Interviewer: The target is Bm12940, from Spiruromorpha: MIPITKVHVRKQTTDFLMSCSLPIENAFVSAKRVLGIKHELMRKEIILRRSAPSERLGLGIAIESDDNNNKVICVRIEQVDPYSIASRSGLQVGDRVWSVAGTDVHQCTRIQCLSLLQQPAMSVTMVVSRQNTLVSFSTV

The starting nanobody, numbered sequentially along its chain, is: QVQLVESGGGLVQPRGSLRLSCAASGFTGSIRFISWYRQAPGKEREMVSTINLKYGITNYSDSVKGRFTISRDNAKNTVYLHMNSLKPEDTAVYYCNALTKYGNPWGQGTQVTVSS

Predicted complex (target, then binder):
Amino acid sequence: MIPITKVHVRKQTTDFLMSCSLPIENAFVSAKRVLGIKHELMRKEIILRRSAPSERLGLGIAIESDDNNNKVICVRIEQVDPYSIASRSGLQVGDRVWSVAGTDVHQCTRIQCLSLLQQPAMSVTMVVSRQNTLVSFSTV
Amino acid sequence: QVQLVESGGGLVQPRGSLRLSCAASGFTGSIRFISWYRQAPGKEREMVSTINLKYGITNYSDSVKGRFTISRDNAKNTVYLHMNSLKPEDTAVYYCNALTKYGNPWGQGTQVTVSS
């Protein structure tokens, strides 16, 4: 059995905290600059290794795509099951996915992106970015 | 470095059948997916079907599911779209697209017209 990854397709959202992009820049970035708070994106290569092709990865993703599902705008990790391959490999909820198995997800449709995760591969490499918050008082 | 050439378009009566071909050349080993898209006059291009070349996994849009079949001949580097039970709303220019490690080339398109 090919492991099933739960997928939730969202329309373009106005929710600041649910967007795949960085927080809306106009208000939030201005407040961060005054306080010296910055968000840094850390790029990570994460390898998900199965012991059998049917083993579940234990992750759920959210895909934001255009109205016709012709083009992926953003893929984000929405769920990481406890004690799963995904959890042990270091994936975290909120990670933005840039590539799966060497394929840039932004070149995919939603269906192609799902197909990459449904492959019965023993090893799946993901490139993700993760937001880390830094507090500094460099200049104001 | 991948080129795609579509063929097999034409004029077909409703409920008829047609087979489109997408011949790939160049660095075909880099291809992850071959897909068929279509664009009707005044509409946005939409995906019709896609095939994962390594595993043969196929997917279809709801509008063509059960009527169209995508298949491949790896020896000829060719992907086919078998279209059955054609309807006037299937009238469009059909494009082949490759998703490769290095880019997303398109074919020039082939016209399919289903008479009213």

Designer: All structures and binding effects here are computational predictions, with no experimental measurements behind them.

Interviewer: The first round makes N104->H in the binder's CDR3. What happens?

Designer: It is predicted to be tolerated, with no real change. N104 only grazes target Q107, whereas histidine rests against it and forms a hydrogen bond. The extra contact brings no clear benefit, so the starting design remains the baseline.

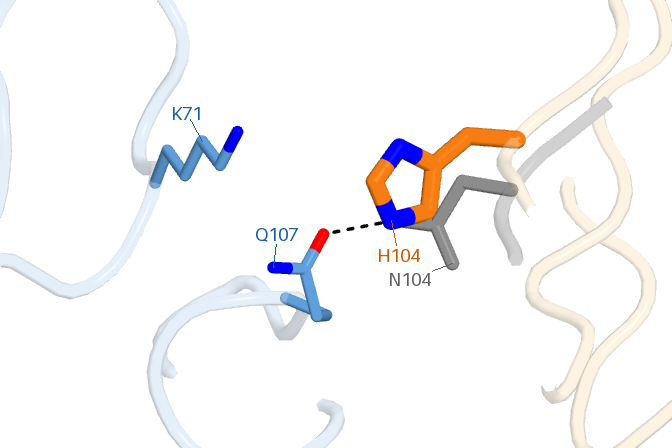
N104->H near target K71 and Q107, with the old side chain gray, the new one orange and target residues blue. In every panel, a dashed line is a polar contact in that particular model; the text follows the consensus of the predictions, so the two can differ.

Interviewer: What about L53->I in CDR2?

Designer: That is predicted to boost binding, and it joins the baseline. Neither side chain has a lasting contact with the target, so contacts don't explain the gain. Isoleucine branches closer to the backbone and might favor a useful loop shape.

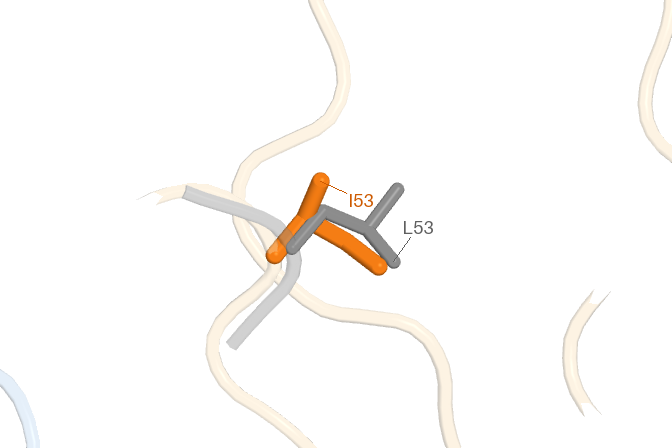
L53->I, with no target residue near enough to draw.

Interviewer: And Y55->L, in the same loop?

Designer: It is predicted to be severely damaging, and Y55 stays. The tyrosine lies against Q119 and P120 in a target loop; with leucine, the binder cannot be placed reliably. Aromatic rings pair well with proline, and leucine probably cannot supply that flat face.

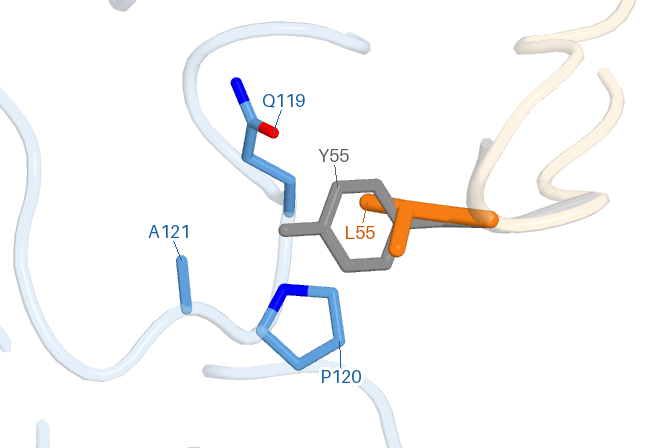
Y55->L beside target Q119, P120 and A121.

Interviewer: How does I57->S, also in CDR2, fare?

Designer: This variant is predicted to bind more weakly than the baseline and is dropped. I57 leans on target Q119, while serine instead hydrogen-bonds to target S115. The polar link apparently doesn't repay the lost nonpolar contact.

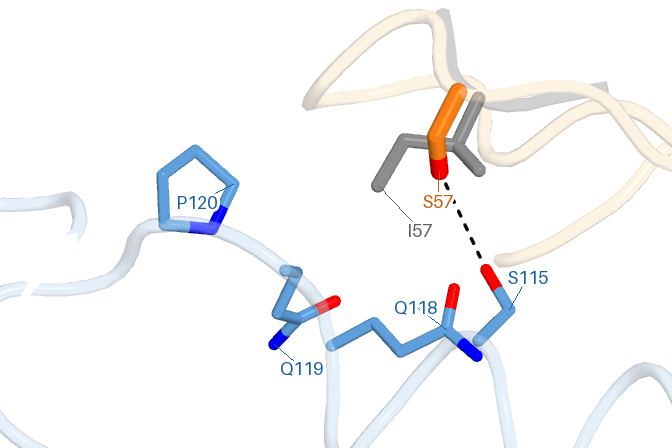
I57->S with target S115, Q118, Q119 and P120.

Interviewer: And I57->Y at that position?

Designer: It is far inferior by the score, so isoleucine stays. Tyrosine keeps the contact with target Q119 and reaches P120 as well, which doesn't account for the decline. Perhaps the ring is too bulky next to the binder's Y55, which already occupies that patch.

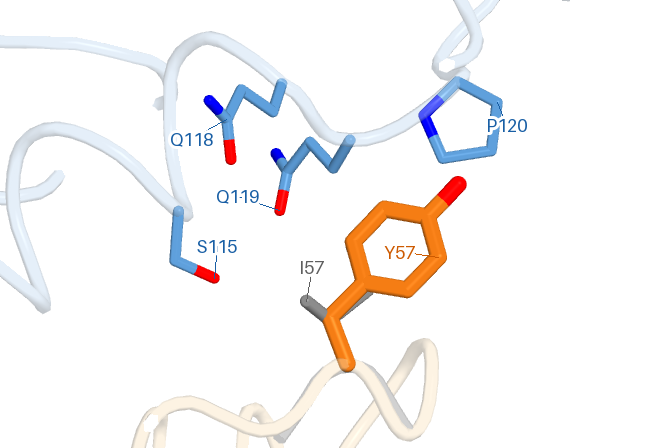
I57->Y with target S115, Q118, Q119 and P120.

Interviewer: What does K54->A do in CDR2?

Designer: It is predicted to be advantageous, and the baseline now carries it along with L53->I. Neither lysine nor alanine steadily touches the target, but the neighboring Y55 gains a contact with target A121. Removing a long, charged side chain may let the loop settle closer.

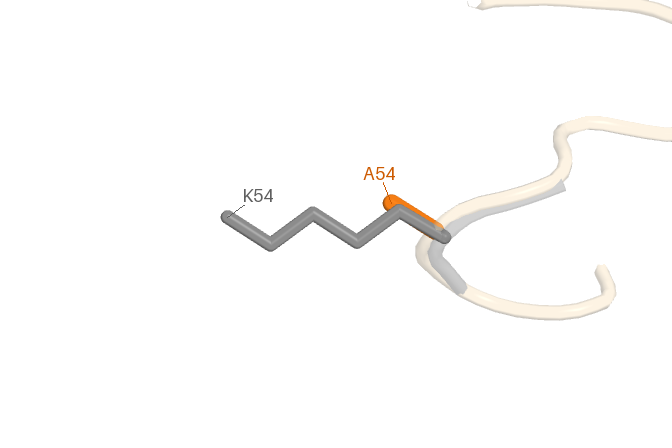
K54->A, with no target residue within drawing range.

Interviewer: How about T50->V, in CDR2 as well?

Designer: That is expected to hurt badly and is not kept. T50 hydrogen-bonds to Q112 on a target helix, and the valine variant has no dependable binding arrangement. Valine has nearly threonine's shape, with a methyl replacing the hydroxyl, which suggests that the hydroxyl matters.

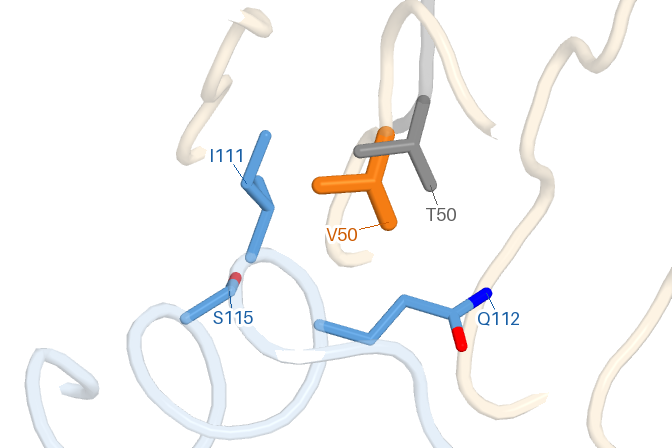
T50->V beside target I111, Q112 and S115.

Interviewer: In CDR1, what comes of R32->N?

Designer: It is predicted to diminish binding, so R32 remains. In the baseline, arginine hydrogen-bonds to T103 in a target loop. Asparagine does too, so the bond alone doesn't explain the difference. Arginine's reach or positive charge may contribute.

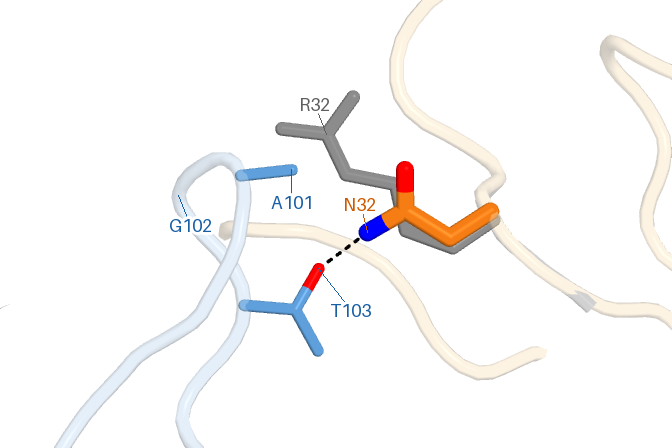
R32->N near target A101, G102 and T103.

Interviewer: Back in CDR2, what about Y55->K?

Designer: Binding is predicted to be much weaker, and the baseline is unchanged. Y55 now covers target Q119, P120 and A121, while lysine leaves the binder's placement uncertain. Taken with leucine, this suggests that neither a branched hydrophobic group nor a flexible charged chain can replace the ring.

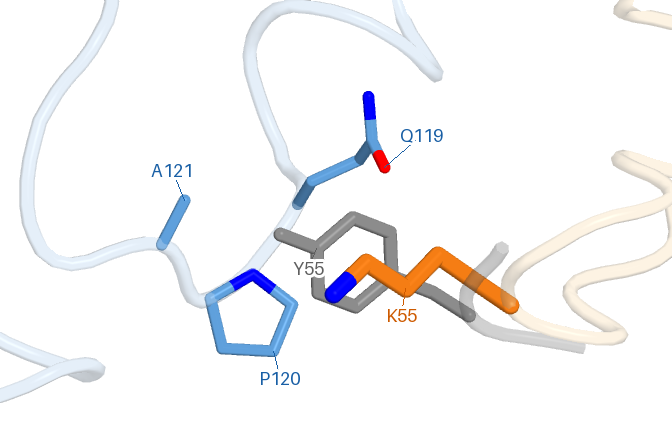
Y55->K beside target Q119, P120 and A121.

Interviewer: And R32->I?

Designer: It is inferior by the score and is set aside. Isoleucine touches target T103 but cannot form arginine's hydrogen bond. The binder's M47 gains contact with target Q112, yet CDR2 loses the bond from N52 to target S115, the contact of Y55 with A121, and that of I57 with Q119. Both replacements at 32 are shorter and uncharged, so arginine's length or charge may help seat the binder.

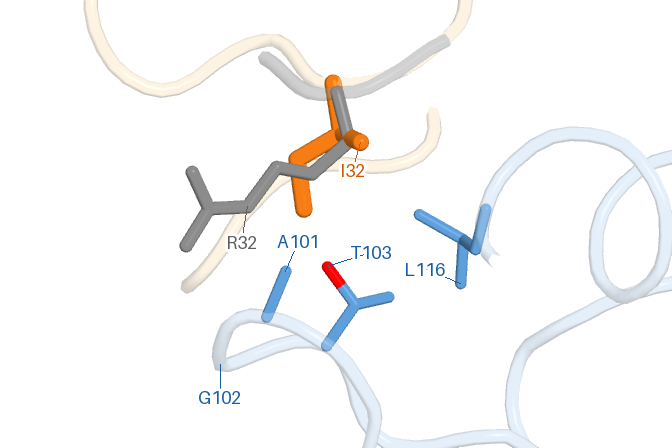
R32->I with target A101, G102, T103 and L116.

Interviewer: What does F33->L in CDR1 give?

Designer: It is predicted to diminish binding sharply, so F33 stays. Phenylalanine spans Q112, S115 and L116 on the target helix; leucine keeps only Q112 and L116. The binder's framework gains contacts, Y37 with target T109 and M47 with I111 and Q112. However, the hydrogen bonds from T50 to target Q112 and from N52 to S115 disappear, as does L99's contact with C108. The smaller side chain seems to let the whole interface shift.

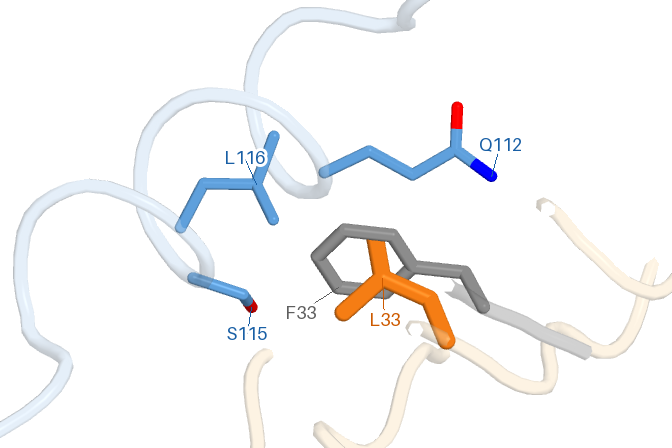
F33->L against target Q112, S115 and L116.

Interviewer: And F33->N?

Designer: It is predicted to be highly damaging and is discarded. The ring's contacts with target Q112, S115 and L116 give way to a complex that cannot be modelled with confidence. A small polar amide is probably poor cover for this stretch, particularly the hydrophobic L116.

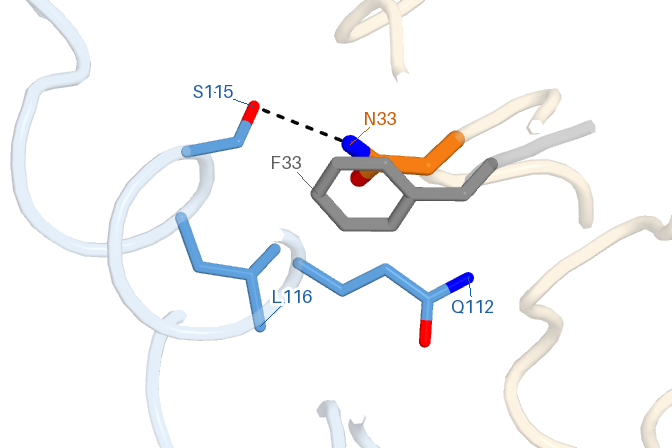
F33->N against target Q112, S115 and L116.

Interviewer: How does I57->L compare with the baseline?

Designer: It is predicted to be tolerated, finishing about level, and I57 is retained. Leucine preserves the contact with target Q119, although the binder's R32 and L99 both lose their links to target T103. Set against serine and tyrosine, this points to a preference for a medium-sized aliphatic side chain.

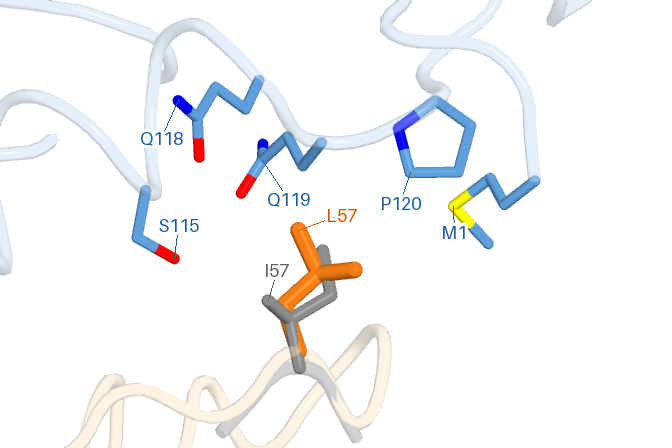
I57->L with nearby target residues including S115, Q118, Q119 and P120.

Interviewer: What about F33->Y?

Designer: This one is predicted to bind far more weakly, and the baseline holds. Phenylalanine fits against target Q112, S115 and L116, but tyrosine yields no trustworthy placement. The added hydroxyl may be crowded or buried without a partner. With the other substitutions here, that implies a need for both the right size and a nonpolar ring.

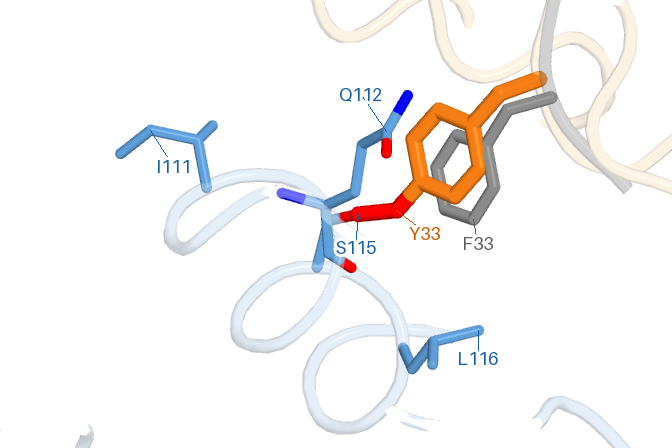
F33->Y with target I111, Q112, S115 and L116.

Interviewer: And T50->A?

Designer: It is expected to hurt greatly, so threonine stays. Alanine cannot make T50's hydrogen bond to target Q112, and how the binder sits becomes unclear. Alanine and valine differ in size but both lack the hydroxyl, making its loss the likely common cause.

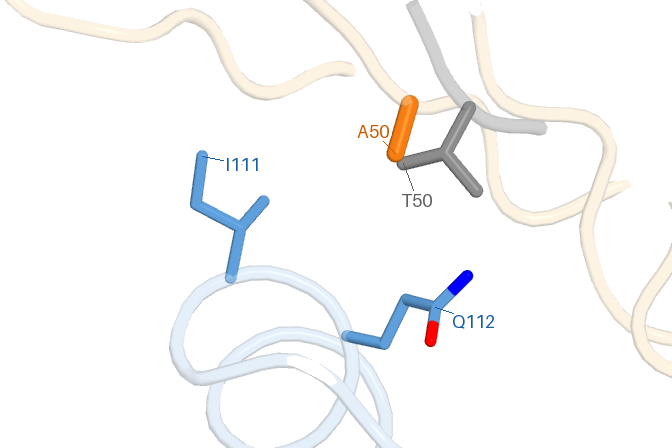
T50->A beside target I111 and Q112.

Interviewer: What happens with N52->H in CDR2?

Designer: It is far inferior by the score and is not adopted. N52 hydrogen-bonds to both S115 and Q119 of the target, while histidine merely brushes L116 and Q119. Histidine can form hydrogen bonds, but its larger ring apparently cannot match the compact amide's geometry.

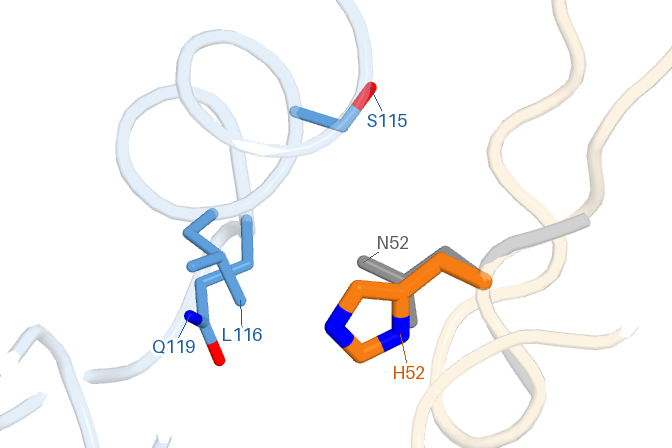
N52->H with target S115, L116 and Q119.

Interviewer: Which design comes out best overall?

Designer: The one carrying L53->I and K54->A. It is predicted to bind much more tightly than the start, with a confidently modelled interface. Its sequence is: QVQLVESGGGLVQPRGSLRLSCAASGFTGSIRFISWYRQAPGKEREMVSTINIAYGITNYSDSVKGRFTISRDNAKNTVYLHMNSLKPEDTAVYYCNALTKYGNPWGQGTQVTVSS

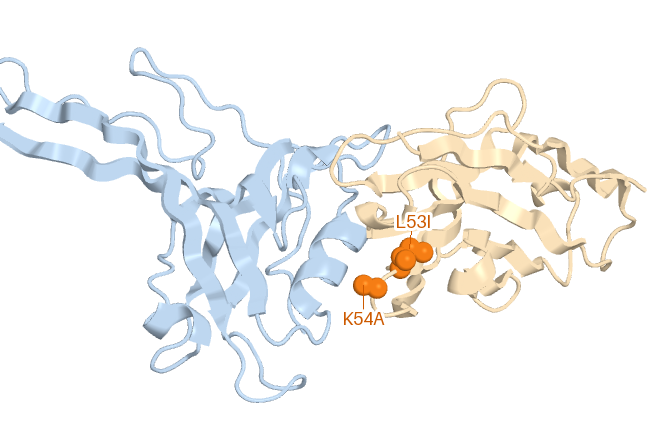
The final complex, with the target pale blue, the binder pale orange and the substituted side chains I53 and A54 as orange spheres.

Interviewer: What does this target want from a binder?

Designer: The predictions favor a close fit along the target helix from I111 to L116 and the loop from Q119 to A121. On the binder, that means phenylalanine at 33 over the helix, a hydroxyl at 50 for target Q112, a compact amide at 52 bridging S115 and Q119, and tyrosine at 55 against the loop. Position 57 suits isoleucine or leucine, and arginine is preferred at 32, facing target T103. The binder's S35, M47, N59 and L99 also make contacts, but their preferences are untested.

The predicted gains come from isoleucine at 53 and alanine at 54, which have no steady target contact and may act through the shape of CDR2. The predictions argue against replacing either aromatic residue, removing the hydroxyl at 50, putting histidine at 52, shortening R32, or making 57 small and polar or bulky. An extra contact, as at 104, is not enough by itself to make a better design.